Side-chain substitutions in a minibinder against MsgA

A phenylalanine on a helix of MsgA, a virulence protein from Salmonella typhi, lies amid the site considered here, with nonpolar side chains nearby and acidic ones along the same helix. The binder is a helical miniprotein of 85 residues. All structures and binding effects described here are computed predictions; none is measured.

Target sequence: MFVELVYDKRNVEGLPGAREIILNELTKRVHQLFPDAQVKVKPMQANALNSDCTKTEKERLHRMLEEMFEEADMWLVAE

Starting binder: NSEEEEEEEEEELSPELQKLVEESVKKLKEALKESDDEDEVMGEALNLLLRNMRRNIKDSEDWRKFARRVFREYRKLIKEKKAQQ

A model of the two together, with the target as the first chain:
Amino acid sequence: MFVELVYDKRNVEGLPGAREIILNELTKRVHQLFPDAQVKVKPMQANALNSDCTKTEKERLHRMLEEMFEEADMWLVAE
Amino acid sequence: NSEEEEEEEEEELSPELQKLVEESVKKLKEALKESDDEDEVMGEALNLLLRNMRRNIKDSEDWRKFARRVFREYRKLIKEKKAQQ
């Protein structure tokens, strides 16, 4: 199983270490659902979520992502 | 009257926050015209949140209201698209 977030790097230009911050939080939360998943983030000029999840796994992943980003004020911050 | 266990209340949004939600929903509608892949549209939603978190919404309560509303509208749009197919 893999989960990859492709994000537009222009959205986080003012945040040092943004890639690592996002990767660390995404990895932590994905591993709570799928401990063996390979997790990647890719700063580009595009927006995508890529996964090989089944329908049931995808629904769990999407619910987690909603919760993760509802809480972004707590983790998407400079150290 | 019983306690509302979980009310899908329309939380009051400031006019500025309401406008940001409407702009985000418009972009999600555009993404759904181009893709039936829920992962791709979710990626678009997450990036709309990244954009607004860093630039337009600094208050934690406003952030949570914004994010909840955007994801609620996202789910409505997905459900409506499936019903039209």
């Amino acid at each position: 199983m893999f989960v990859e977030l492709v994000y537009d790097k222009r959205n986080v230009e003012g945040l040092p270490g943004a890639r690592e911050i996002i990767l660390n939080e995404l990895t932590k939360r994905v591993h709570q659902l799928f401990p063996d998943a390979q997790v990647k983030v890719k700063p580009m000029q595009a927006n995508a979520l890529n996964s090989d999840c089944t329908k049931t796994e995808k629904e769990r992943l999407h619910r987690m992502l909603e919760e993760m980003f509802e809480e972004a004020d707590m983790w998407l911050v400079a150290e | 009257n019983s306690e509302e266990e979980e009310e899908e209340e329309e939380e009051e949004l400031s006019p500025e926050l309401q406008k940001l939600v409407e702009e985000s929903v418009k972009k999600l509608k555009e993404a759904l015209k181009e893709s039936d892949d829920e992962d791709e549209v979710m990626g678009e939603a997450l990036n709309l949140l990244l954009r607004n978190m860093r630039r337009n919404i600094k208050d934690s309560e406003d952030w949570r209201k914004f994010a909840r509303r955007v994801f609620r509208e996202y789910r409505k749009l997905i459900k409506e698209k499936k019903a039209q197919q």

At the start, L46, L49 and L50 on the binder's second helix gather around that phenylalanine, target F69. The binder's third helix faces target E66, E70 and D73. Each round is compared with the parent, meaning the best design so far.

1. Would passing over S24→A, R51→Y and I57→V mean missing a better binder? No, the trio is predicted to bind about the same, and the parent stays. Binder positions 24, in the first helix, and 57, in a loop, have no lasting contact with the target before or after. On the second helix, tyrosine 51 rests against target N11 much as arginine does.

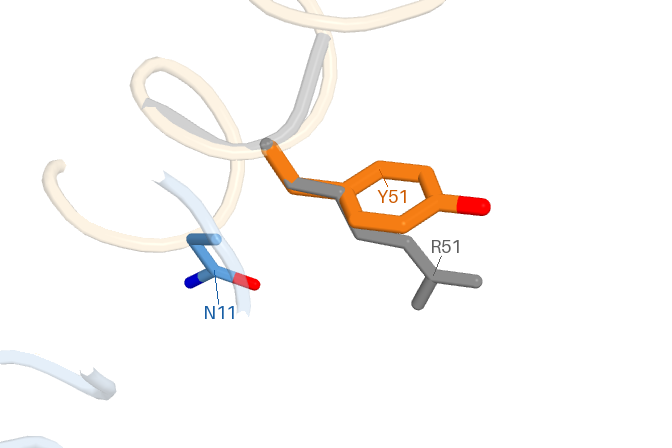
R51→Y beside target N11, with the old side chain in gray, the new one in orange and the target residue in blue. Here and below, any dashes link polar atoms that lie close in one sampled model; the discussion ignores those that don't recur across predictions.

2. If we make M53→R, do we lose affinity? No, predicted affinity rises, and this design becomes the parent. On the second helix, arginine keeps methionine's contacts with target D73 and L76. Its positive charge plausibly suits the acidic D73, although no salt bridge appears. Elsewhere, binder N47 gains a hydrogen bond to target N11, and binder R54 loses one to the backbone of target G14.

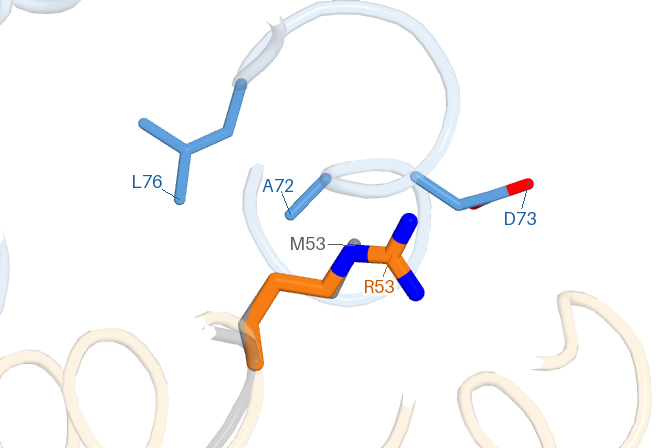
M53→R with target A72, D73 and L76.

3. What is the impact of W63→A on binding strength? Computed strength is essentially unaffected, and the parent is kept. This third-helix tryptophan hydrogen-bonds to the backbone of target F69 and E70 and lies against A72 and D73; alanine does none of that. A new hydrogen bond from binder R53 to the backbone of target L76 may compensate, but the contacts do not fully explain the tolerance.

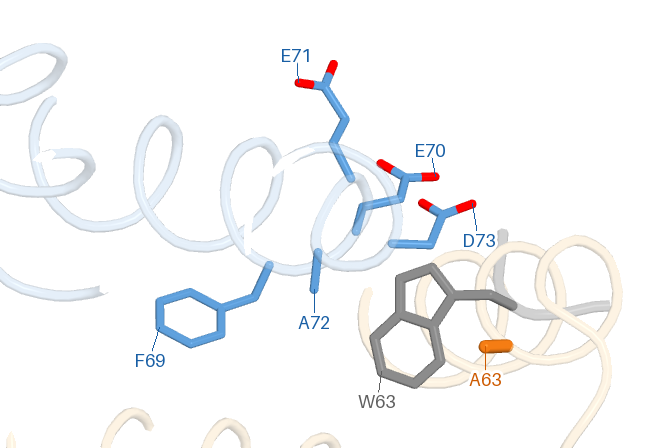
W63→A with the target stretch from F69 to D73.

4. Is G43→A enhancing, neutral or detrimental for affinity? Slightly enhancing, by prediction, and it is carried forward. Glycine in the second helix only grazes target N47, A48 and L49, whereas alanine settles against target N47 and A48. The methyl group probably fills a small gap, and alanine also generally favors a helix more than glycine does.

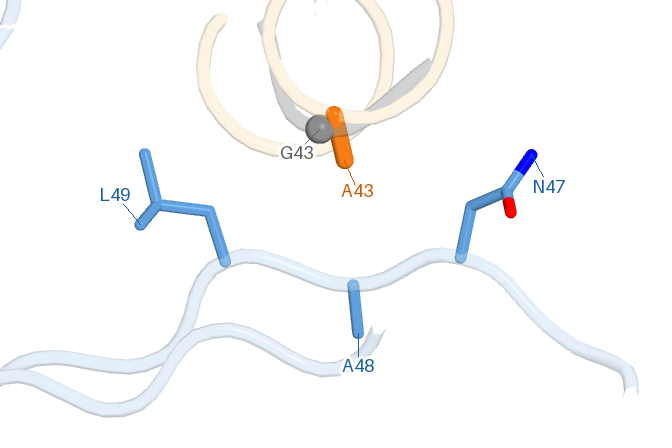
G43→A facing target N47, A48 and L49.

5. Before M42→F, E44→S and R53→W go on the order sheet, do they hurt binding? Yes, modelled binding suffers, so the parent stands. All three lie on the second helix. Phenylalanine adds target L65 and E66 to methionine's contacts with L49 and H62. Serine loses glutamate's hydrogen bond to target N47. Tryptophan bonds to the backbone of target L76 but removes the positive charge beside D73. The loss cannot be assigned to any one substitution.

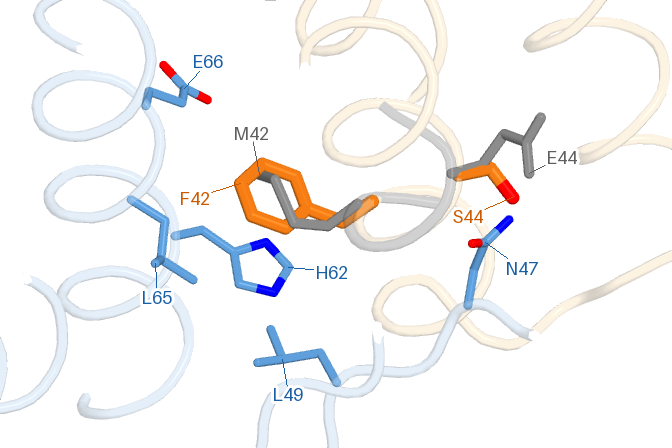
M42→F and E44→S with target N47, L49, H62, L65 and E66.

6. Is R51→Y alone expected to increase affinity? No, a decrease is expected, and the parent is unchanged. Either side chain touches target N11, so the local contact does not explain the decline. Farther off, binder E44 and A43 lose their hold on target N47, which may outweigh a new salt bridge between binder K82 and target E59.

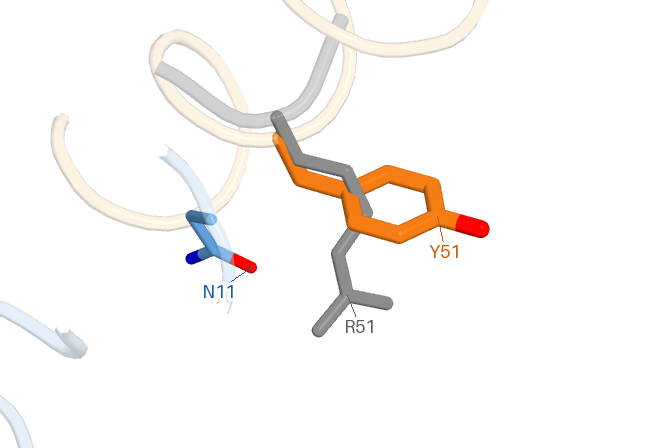
R51→Y next to target N11.

7. Would leaving E44→L, R51→Y and R54→G off the panel mean missing a better binder? No, predicted binding declines, and the set is dropped. Leucine cannot make glutamate's hydrogen bond to target N47, while tyrosine stays against target N11. On the second helix, arginine 54 covers target V12, L15 and L76, but glycine merely brushes G14 and L15. Lost contact and a more flexible helix may both contribute, as may the tyrosine.

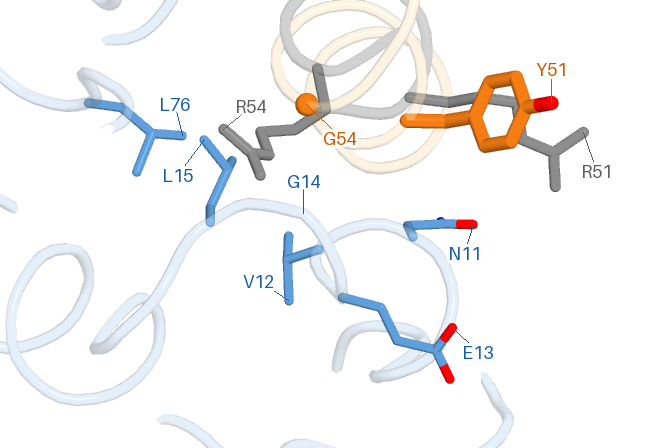
R54→G and R51→Y with target N11 through L15 and L76.

8. If we make V41→I, R51→Y and Y74→K, do we lose affinity? No, we are predicted to gain it, and all three enter the parent. Position 41, on the second helix, has no stable target contact either way, and position 51 stays against target N11. On the third helix, lysine 74 forms a salt bridge with target E66, which tyrosine hardly reaches. That bridge is a plausible cause, especially as R51→Y alone sets the same parent back, but its effect is not separated from that of V41→I.

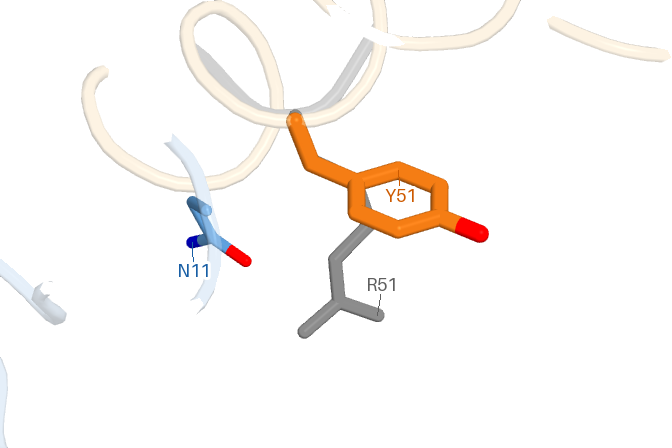
R51→Y and target N11.

9. How does F71→K affect binding strength? Predicted strength is about the same, and the parent keeps phenylalanine. Its ring, on the third helix, lies across target E66, F69 and E70. Lysine still touches E66, gives up F69 and forms a salt bridge with E70. Charge pairing seems to make up for the lost aromatic contact.

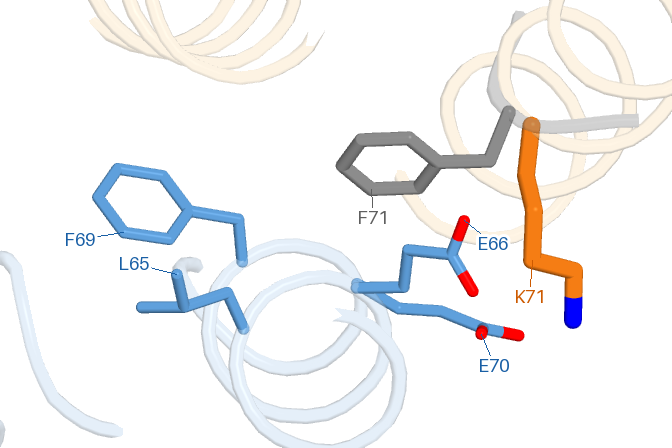
F71→K with target L65, E66, F69 and E70.

10. Should L46→V be classed as enhancing, neutral or detrimental? Neutral for computed affinity, so leucine stays. From the second helix, leucine meets target L65 and F69, while the shorter valine meets target L5 and F69. Both keep a nonpolar surface against F69, which may be what this position chiefly needs.

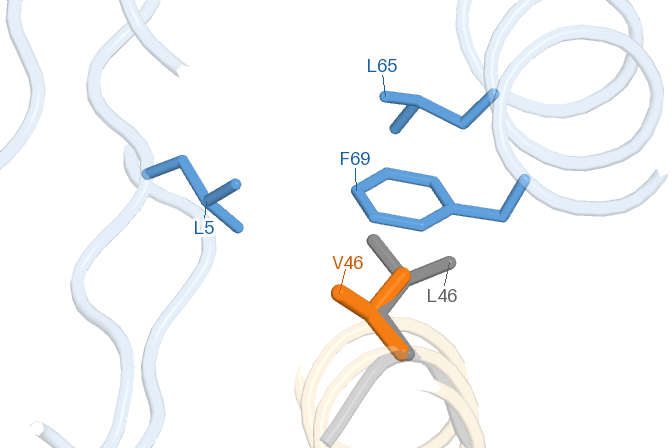
L46→V among target L5, L65 and F69.

11. Before we order R54→W, does it hurt binding? No, it is predicted to be essentially neutral, and the parent is retained. Tryptophan keeps arginine's contacts with target V12 and L15, adds G14 and A78, and hydrogen-bonds to the backbone of E13. Binder L50 meanwhile loses touch with target V12. The wider footprint brings no evident advantage.

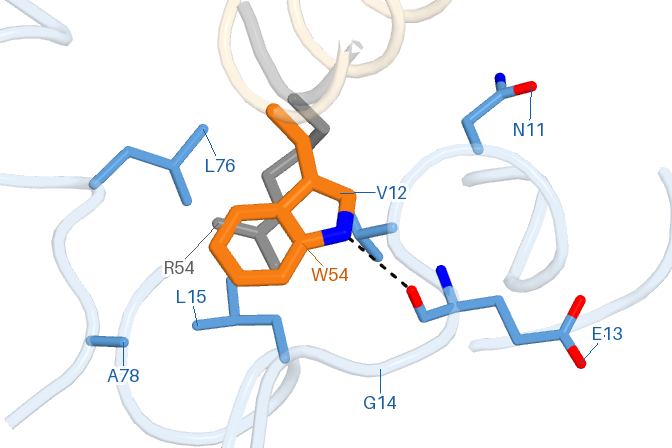
R54→W with target N11 through L15, L76 and A78.

12. Are L50→W, R53→M and W63→F expected to increase affinity? No, a decrease is expected, and none is kept. Tryptophan 50 retains target Y7, V12 and F69 and reaches N11 and I22, but loses L76. Methionine 53 and phenylalanine 63 both lose contact with target D73, and phenylalanine cannot make tryptophan's hydrogen bonds to the target backbone. Undoing the helpful substitution of round 2 probably accounts for part of the decline.

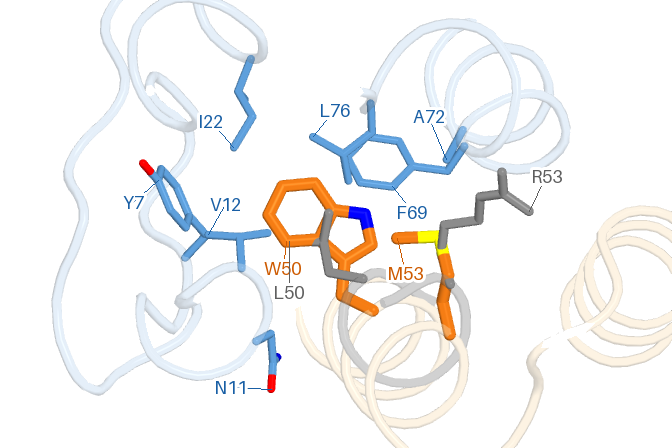
L50→W and R53→M with target Y7, N11, V12, I22, F69, A72 and L76.

13. Would skipping E10→L, D39→S and E44→L mean missing a better binder? No, modelled binding is about the same, and the parent stays. Binder position 10, in a loop, has no lasting target contact in either form. On the second helix, serine 39 keeps aspartate's hydrogen bond to target H62 but loses the salt bridge with K58 and the contact with target L49. Leucine 44 gives up the hydrogen bond to target N47. These interactions appear dispensable, at least in this combination.

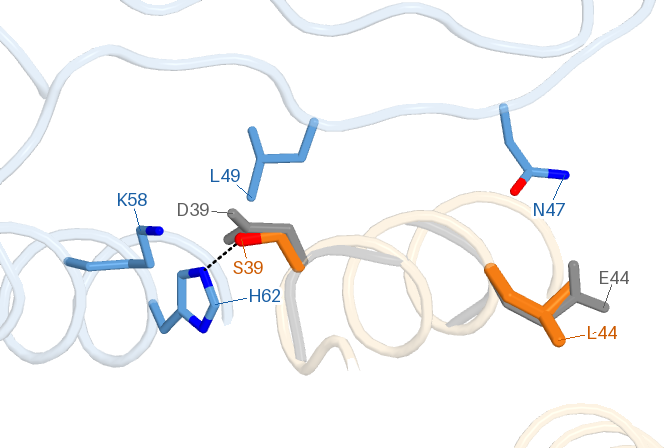
D39→S and E44→L with target N47, L49, K58 and H62.

14. If we make M42→F, Y51→R and R53→W, do we lose affinity? Yes, predicted affinity falls, and the parent remains. Phenylalanine keeps target L49 and L65 but loses methionine's contacts with H62 and E66. Arginine 51 only skims target N11, where tyrosine rests against it. Tryptophan 53 adds target A72 but again removes the charge beside D73. Round 5 shares M42→F and R53→W, which casts suspicion on the pair without distinguishing between them.

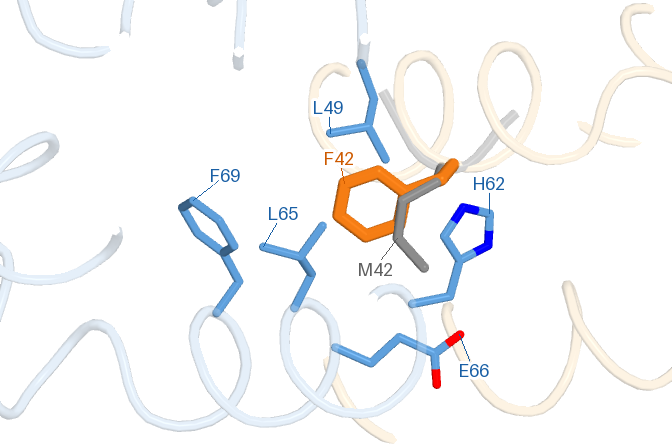
M42→F with target L49, H62, L65, E66 and F69.

15. What impact does R75→Y have on binding strength? Computed strength decreases slightly, so arginine stays. This third-helix arginine forms a salt bridge with target E66, whereas tyrosine finds no consistent partner. The cost may be small because binder K74 also pairs with E66.

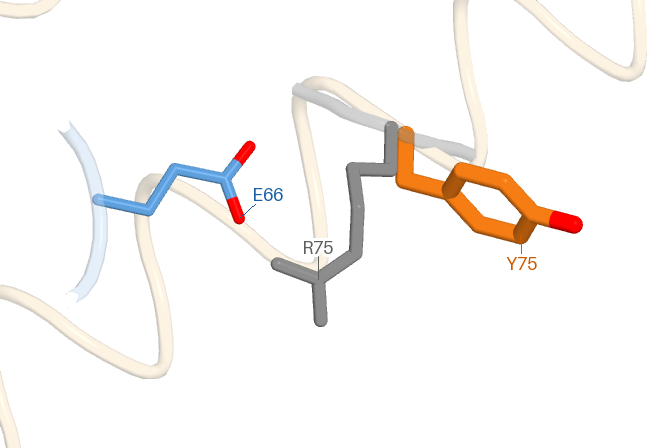
R75→Y near target E66.

16. Is R68→L enhancing, neutral or detrimental for affinity? Neutral, according to the prediction, and the parent is unchanged. Arginine 68, on the third helix, leans against target E70 without forming a salt bridge, and leucine does likewise. The contact apparently depends more on the side chain's carbon atoms than on its charge.

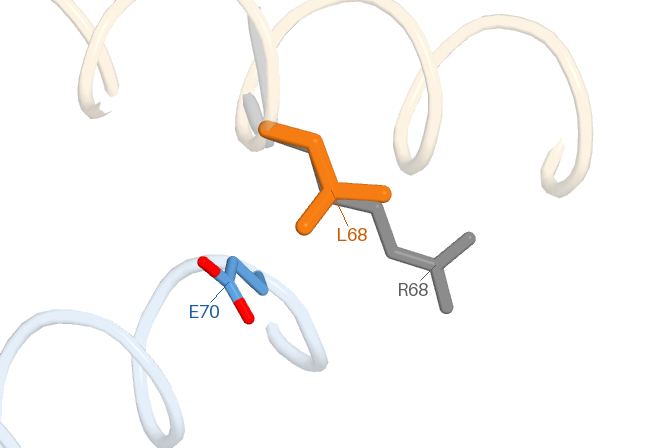
R68→L beside target E70.

The best design overall comes from round 8. It carries V41→I, G43→A, R51→Y, M53→R and Y74→K, and is predicted to bind far better than the start, with a confidently modelled interface.

Final binder: NSEEEEEEEEEELSPELQKLVEESVKKLKEALKESDDEDEIMAEALNLLLYNRRRNIKDSEDWRKFARRVFREKRKLIKEKKAQQ

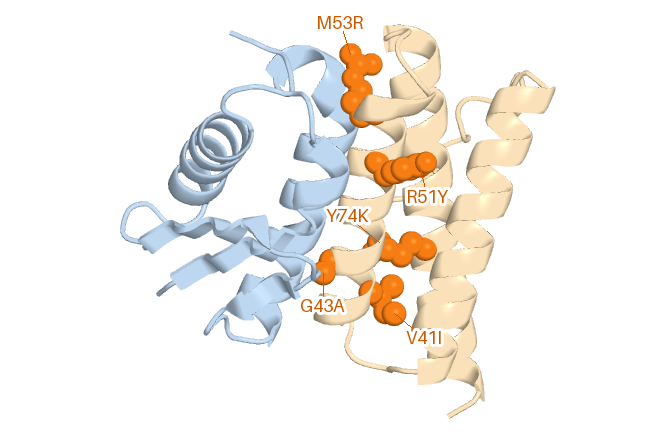
The whole final complex, with the target in pale blue, the binder in pale orange and the side chains that differ from the start as orange spheres.

Against MsgA, the predictions favor a nonpolar center flanked by positive charge. Binder L46, L49, L50 and F71 surround target F69, and binder M42 lies against target L49, H62, L65 and E66. Binder N47 hydrogen-bonds to target N11, N47 and the backbone of D8, although it is never varied here. The clearest single gain is arginine at binder position 53, beside target D73, and alanine at 43 adds a slight one. Lysine at 74 and arginine at 75 pair with target E66, though the evidence for lysine comes from a combined change.

The predictions leave room at other binder positions: valine at 46, tryptophan at 54, alanine at 63, leucine at 68 and lysine at 71 are each tolerated singly. They mildly disfavor tyrosine at 75, and they disfavor tyrosine at 51 when it is introduced alone, even though the best design contains it. They also count against the combinations that replace R53 while adding a bulky ring at 42 or 50, and the one that puts glycine at 54. On this surface, matching the target's acidic residues and filling a small gap are predicted to help more than enlarging side chains to reach additional neighbors.